The target is the CcmA-like integral membrane protein from Methanomicrobiales, possibly just one domain of it: MKVYRHGDTYIAPNGSFFDGNVKIDGNFIVPAETHVWGNMVVAGCLELGPGSTVGGSIEAASIVIGHDARIKGPVRVSETATICDNACLHSIRAGGDITLRPGVRIGDVNSAETIFVYGKVTSERLFGRAVKVYGI

The starting binder is a nanobody, numbered sequentially along its chain: EVQLVESGGGLVQAGGSLRLSCAASGSDLGRNVNRWYRQAPGKQRELVASISASGKTDYVDSVKGRFTISRDNAENTLYLQMNSLKPEDTAVYYCWDYSVYSPEPGYWGQGTQVTVSS

All structures and outcomes here are computed predictions, unverified by measurement.

V100P+Y101H, in the binder's CDR3, is predicted to weaken binding. In the starting design, V100 lies against target R76, V77, R93 and A94 and makes a backbone hydrogen bond to R76, while Y101 rests on target E59 and R76 and hydrogen-bonds to E59. The mutant cannot be placed reliably on the target. Proline restricts the backbone and histidine has less reach than tyrosine, so either could be responsible.

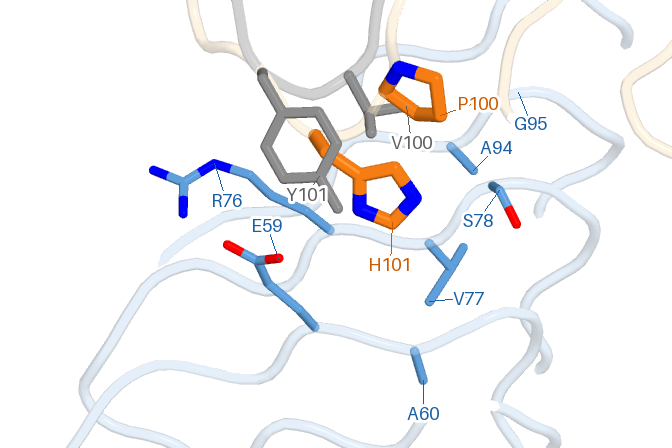
V100P+Y101H near target E59, R76 and V77, with old side chains gray, new ones orange and target residues blue. Here and below, any dashes link polar atoms that lie close in one sampled model; only those that persist from model to model count as bonds in the text.

The V100L mutant looks like a step backward in the model. Leucine adds only one carbon, yet valine's packing around target R76 gives way to an uncertain docking. The contacts don't reveal why, and the starting design stays.

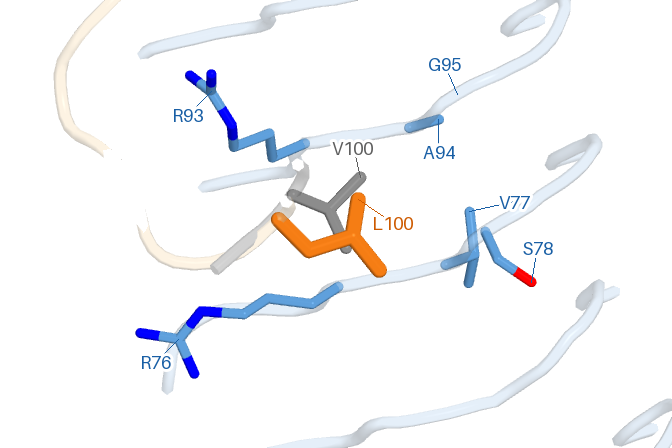
V100L beside target R76, V77, S78 and R93.

Y101R, compared with the starting design, produces about equivalent predicted binding. Arginine forms a salt bridge with target E59 in place of tyrosine's hydrogen bond and packing, while binder V100 loses its backbone bond to target R76. Gain and loss may simply cancel, and tyrosine is kept.

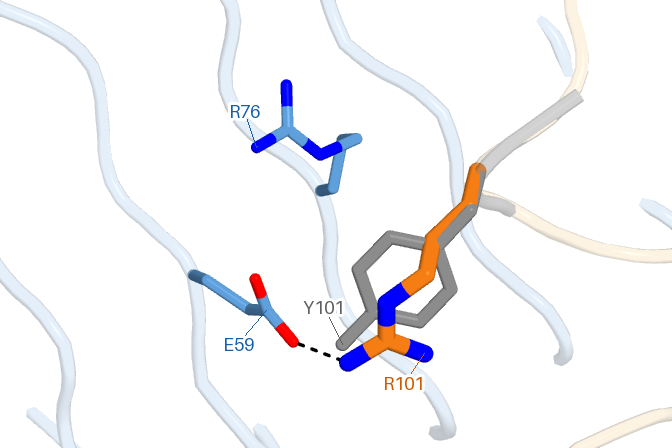
Y101R with target E59 and R76.

With Y98F+E104G applied in CDR3, binding is presumably much enhanced. Without the hydroxyl, residue 98 loses its hydrogen bond to target N110, but the ring keeps its packing on R93, G95, N110 and A112 and adds A94 and S111. G104 keeps the backbone bond that glutamate made to target R93. Elsewhere, binder W96 settles on target A112, while binder S54 and V100 lose their bonds to target E79 and R76. Closer ring packing or a more flexible loop could explain the gain. Both mutations go into the working design.

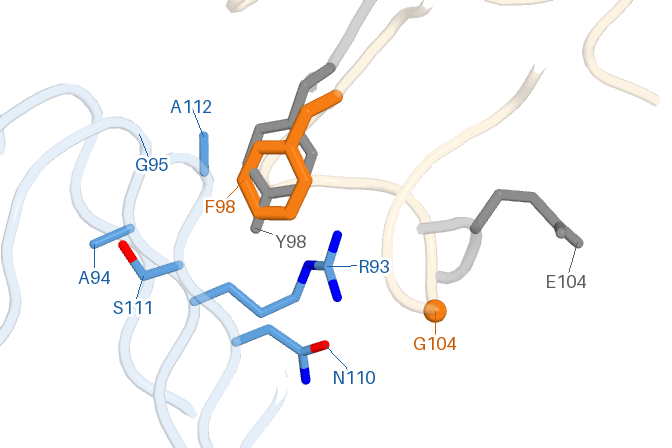
Y98F+E104G with target R93, A94, G95, N110, S111 and A112.

With K56W+G106D, the modelled association seems to improve. Neither old residue has a lasting contact with the target. Now W56, in CDR2, covers target G26, N27, A43, G44 and A61, and D106, in CDR3, meets target A112. Glycines and alanines leave an exposed surface that should suit a broad, flat ring. The binder also shifts: in CDR1, V33 moves from target G95 and A112 to S78, and R35 trades its bond to the target A112 backbone for one to G95 and gains a salt bridge with E79. Both mutations are carried forward.

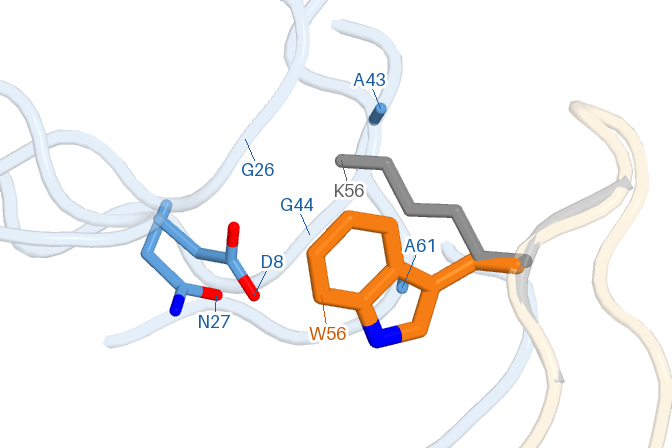
K56W near target G26, N27, A43, G44 and A61, with the old binder superposed on the new pose.

S52T+Y101T is computed to be a much weaker binder than the working design. In CDR2, S52 only grazes target A43, A61 and S78, whereas threonine presses on S78. T101 still touches target R76 but loses the bond to E59, probably for lack of reach. Hydrogen bonds from binder A53 and S54 to target S78 and A43 also disappear. The pair is dropped.

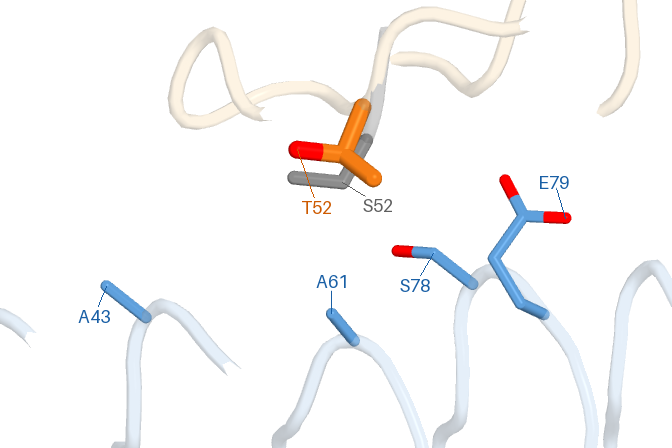
S52T beside target A43, A61, S78 and E79.

V100L, made this time on the working design, is predicted to strengthen binding. Valine here touches only target R76, while leucine packs along R76, V77 and S78 and restores the backbone bond to R76, although binder Y37 loses a hydrogen bond to target E113. The same mutation fared worse in the starting design, so the intervening mutations and shifted pose have perhaps made room for a longer side chain. L100 joins the working design.

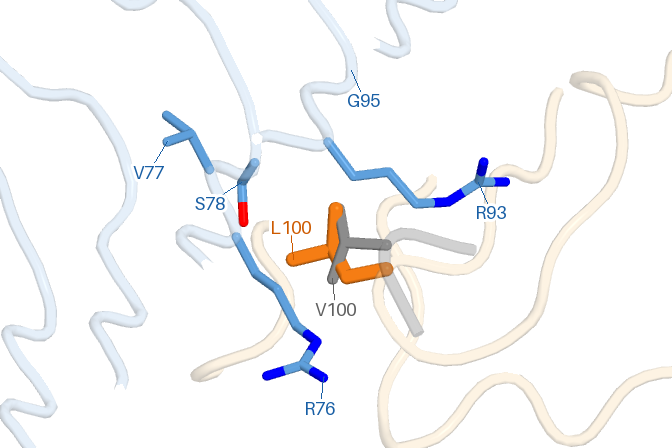
V100L alongside target R76, V77 and S78.

The V33K+S52M mutant looks like a large step backward in the model. The compact V33 sits on target S78, which binder S52 also brushes, and with two long side chains there no convincing complex emerges. Crowding is a plausible cause, though neither mutation can be singled out.

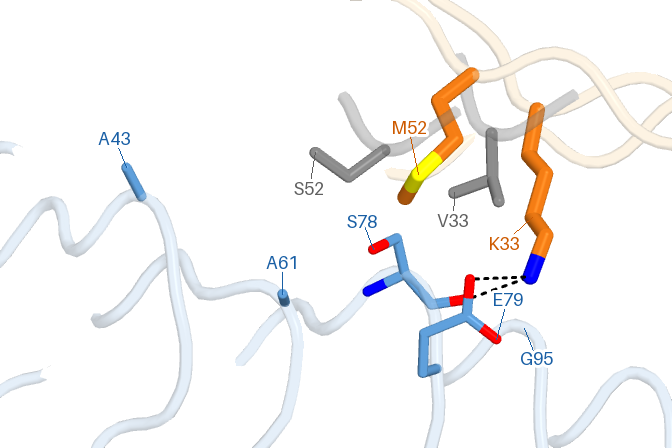
V33K+S52M around target A61, S78 and E79.

R35L, compared with the working design, produces far looser predicted binding. Arginine bridges two target acids, E79 and E113, and donates a hydrogen bond to the G95 backbone. Leucine can do none of this, and the binder no longer docks reliably. Since this is a single mutation, it points to R35 as an anchor.

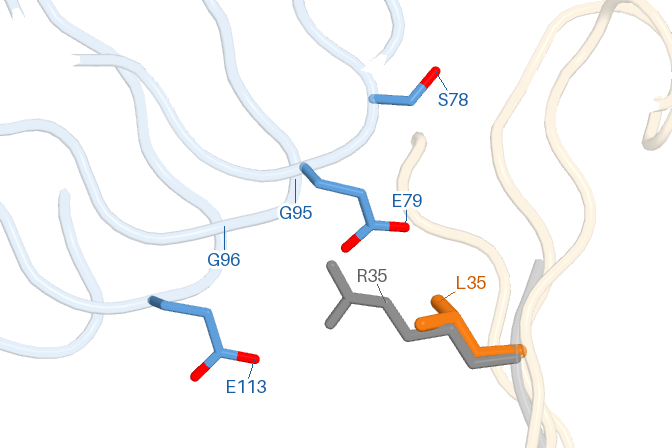
R35L, superposed on the earlier design's pose, near target E79, G95 and E113.

With W56K+L100V applied, binding is presumably much reduced. Lysine gives up tryptophan's packing on target G26, A43 and G44 and finds no stable partner, while valine keeps the contacts leucine had. The binder shifts, with R35 leaving target E79 and G95 for the A112 backbone, near the like charge of R129. The contacts implicate the missing ring more than the shorter residue 100. Neither reversion is kept.

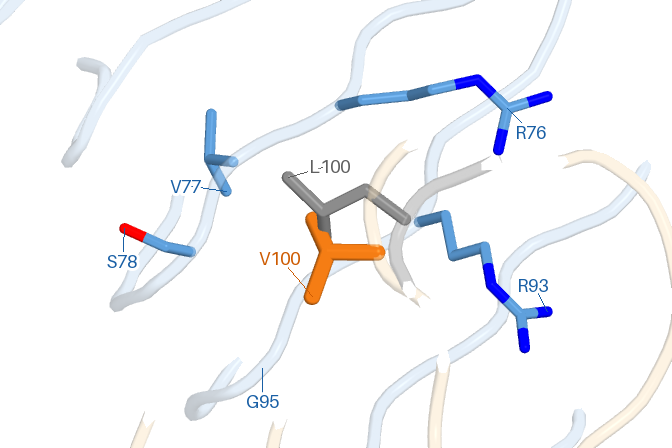
L100V next to target R76, V77 and S78.

With S52V+G104W, the modelled association seems to deteriorate. Valine packs on target A61, S78 and E79, which is more than serine manages, and binder W56 picks up target N27. W104 makes the same backbone bond to target R93 as glycine and adds nothing with its ring. The contacts don't account for the loss, although glycine's flexibility may matter.

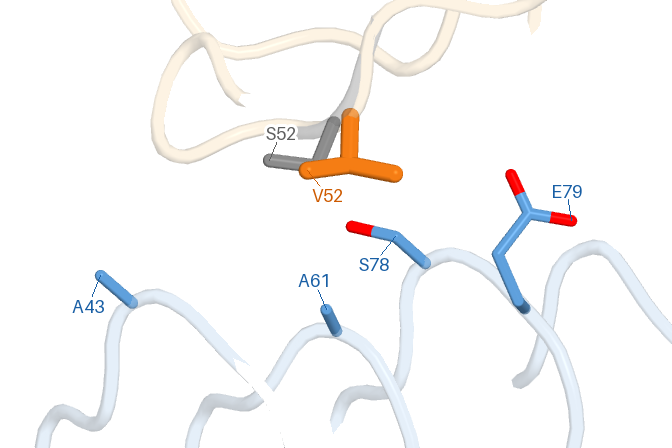
S52V among target A43, A61, S78 and E79.

F98M+Y101S is computed to be a much weaker binder. It removes two CDR3 rings, one lying on target R93, A94, G95 and A112, the other on E59 and R76, and the docking becomes uncertain. Flexible methionine is probably a poor stand-in for a flat ring, and serine is likely too short for target E59, but the two effects can't be separated.

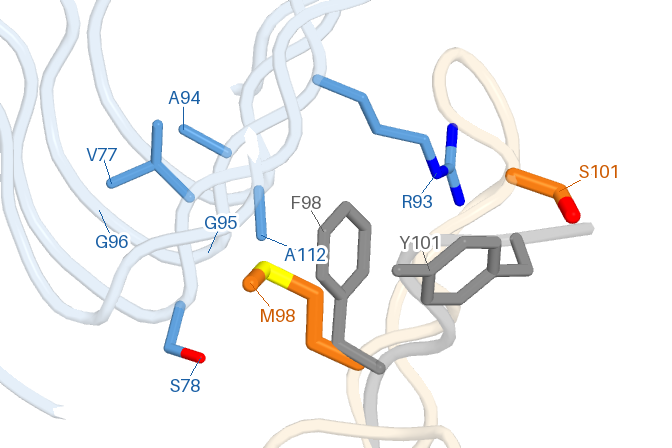
F98M+Y101S, superposed on the earlier design's pose, near target R93, A94, G95 and A112.

W56K on its own is predicted to weaken binding sharply. Once again the packing on target G26, A43 and G44 goes, and lysine holds on to nothing. Losing tryptophan is thus enough for a large penalty in the working design, even with L100 present.

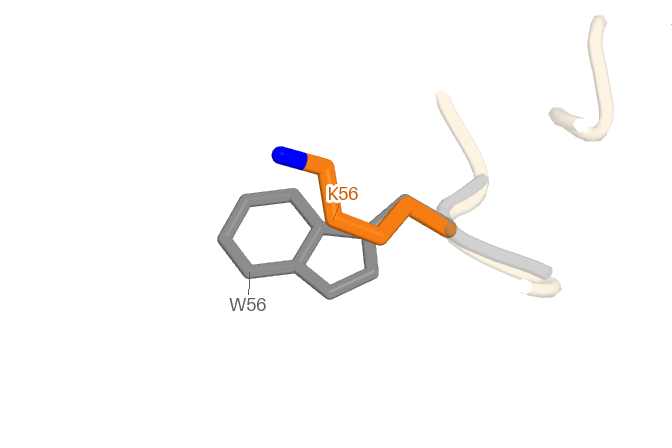
W56K, with the old binder superposed on the new pose and no target residue near enough to draw.

The S54D+G104I mutant looks like a large step backward in the model. In CDR2, S54 hydrogen-bonds to the backbone of target A43. Aspartate still touches A43 but loses that bond, as one would expect when a hydroxyl donor is removed. I104 keeps the backbone bond to target R93, while binder D106 comes away from target A112. Either mutation could be at fault.

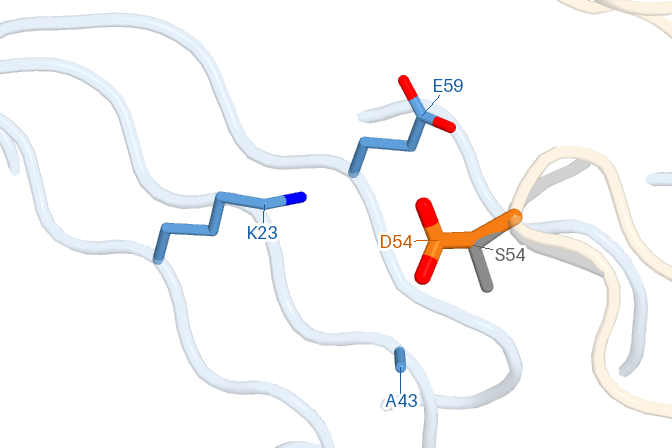
S54D with target K23, A43 and E59.

S52T+W56K, compared with the working design, produces roughly equivalent predicted binding. Threonine packs on target S78, while lysine merely skims target A43 and G44, where tryptophan lay. Given the cost of W56K alone, T52 appears to compensate, perhaps by steadying CDR2, though one small contact is a thin explanation. The working design keeps S52 and W56.

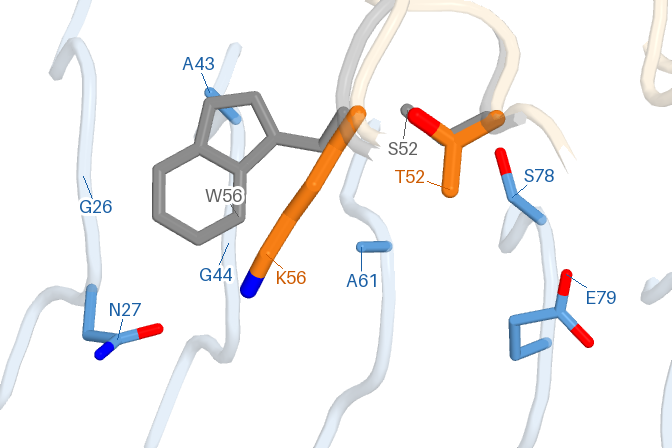
S52T+W56K near target G26, A43, G44 and S78.

With S99Y applied in CDR3, binding is presumably reduced. Both residues bond to target R93 through the backbone, and the new ring finds no partner. Binder Y37 regains target E113 and binder W56 touches target A61, so the contacts leave the decline unexplained. Serine stays.

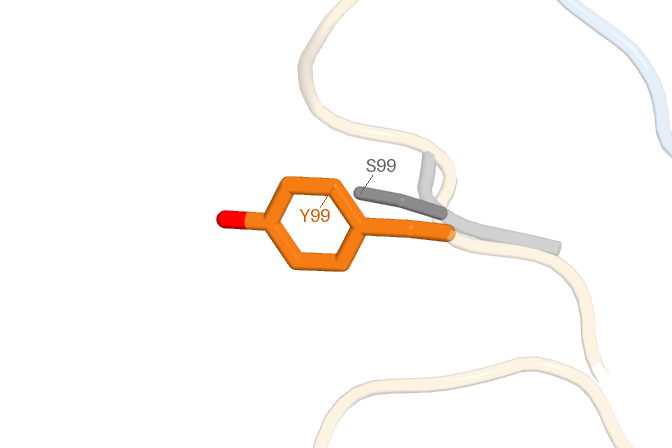
S99Y, with no target residue near enough to draw.

With R35Y+S99T, the modelled association seems to deteriorate badly. No dependable complex replaces the one in which R35 holds target E79, E113 and G95 and S99 bonds to target R93. Tyrosine cannot form salt bridges, so the result is consistent with R35L, although threonine may contribute.

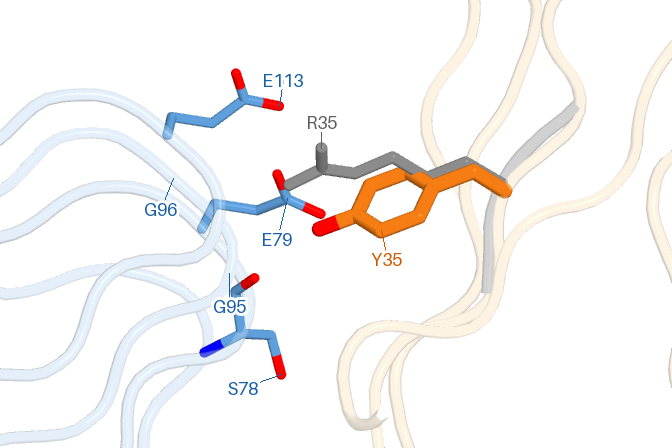
R35Y, superposed on the earlier design's pose, near target E79, G95 and E113.

The best design carries K56W+Y98F+V100L+E104G+G106D and is predicted to bind far better than the start, with a confidently modelled interface: EVQLVESGGGLVQAGGSLRLSCAASGSDLGRNVNRWYRQAPGKQRELVASISASGWTDYVDSVKGRFTISRDNAENTLYLQMNSLKPEDTAVYYCWDFSLYSPGPDYWGQGTQVTVSS

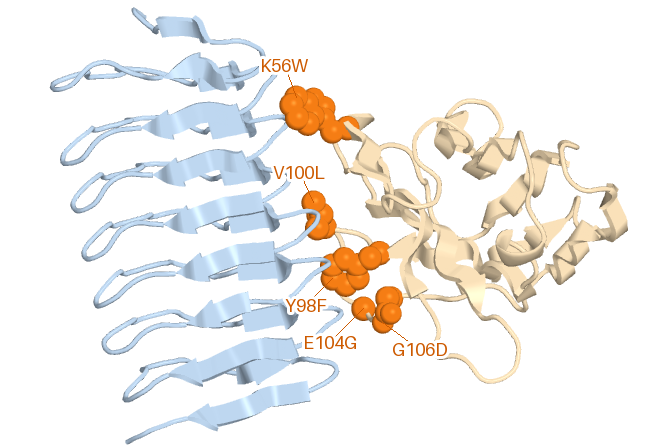
The final complex, with the target pale blue, the binder pale orange and side chains that differ from the start as orange spheres.

For this target, the predictions favor an arginine at binder position 35, bridging target E79 and E113, and a tryptophan at 56, lying over target G26, A43 and G44. Lysine at 56 is tolerated in the improved design only alongside T52. In CDR3 they favor phenylalanine at 98, against target R93 to G95 and A112, and a side chain at 101 that can reach and bond to target E59. Tyrosine serves there, as does arginine in the starting design. Leucine at 100 suits target R76 to S78, but only once the other mutations are in place.

Binder positions 99, 102 and 104 hold target R93 through their backbones, and the models favor keeping them small, though 102 is untested. The preferred design also has a compact V33 on target S78, a serine at 54 bonded to the target A43 backbone, and D106 paired with target R129, although none of these is varied alone. The predictions argue against removing the charge at 35, shortening 101, putting long side chains at both 33 and 52, or adding bulk at 99 and 104.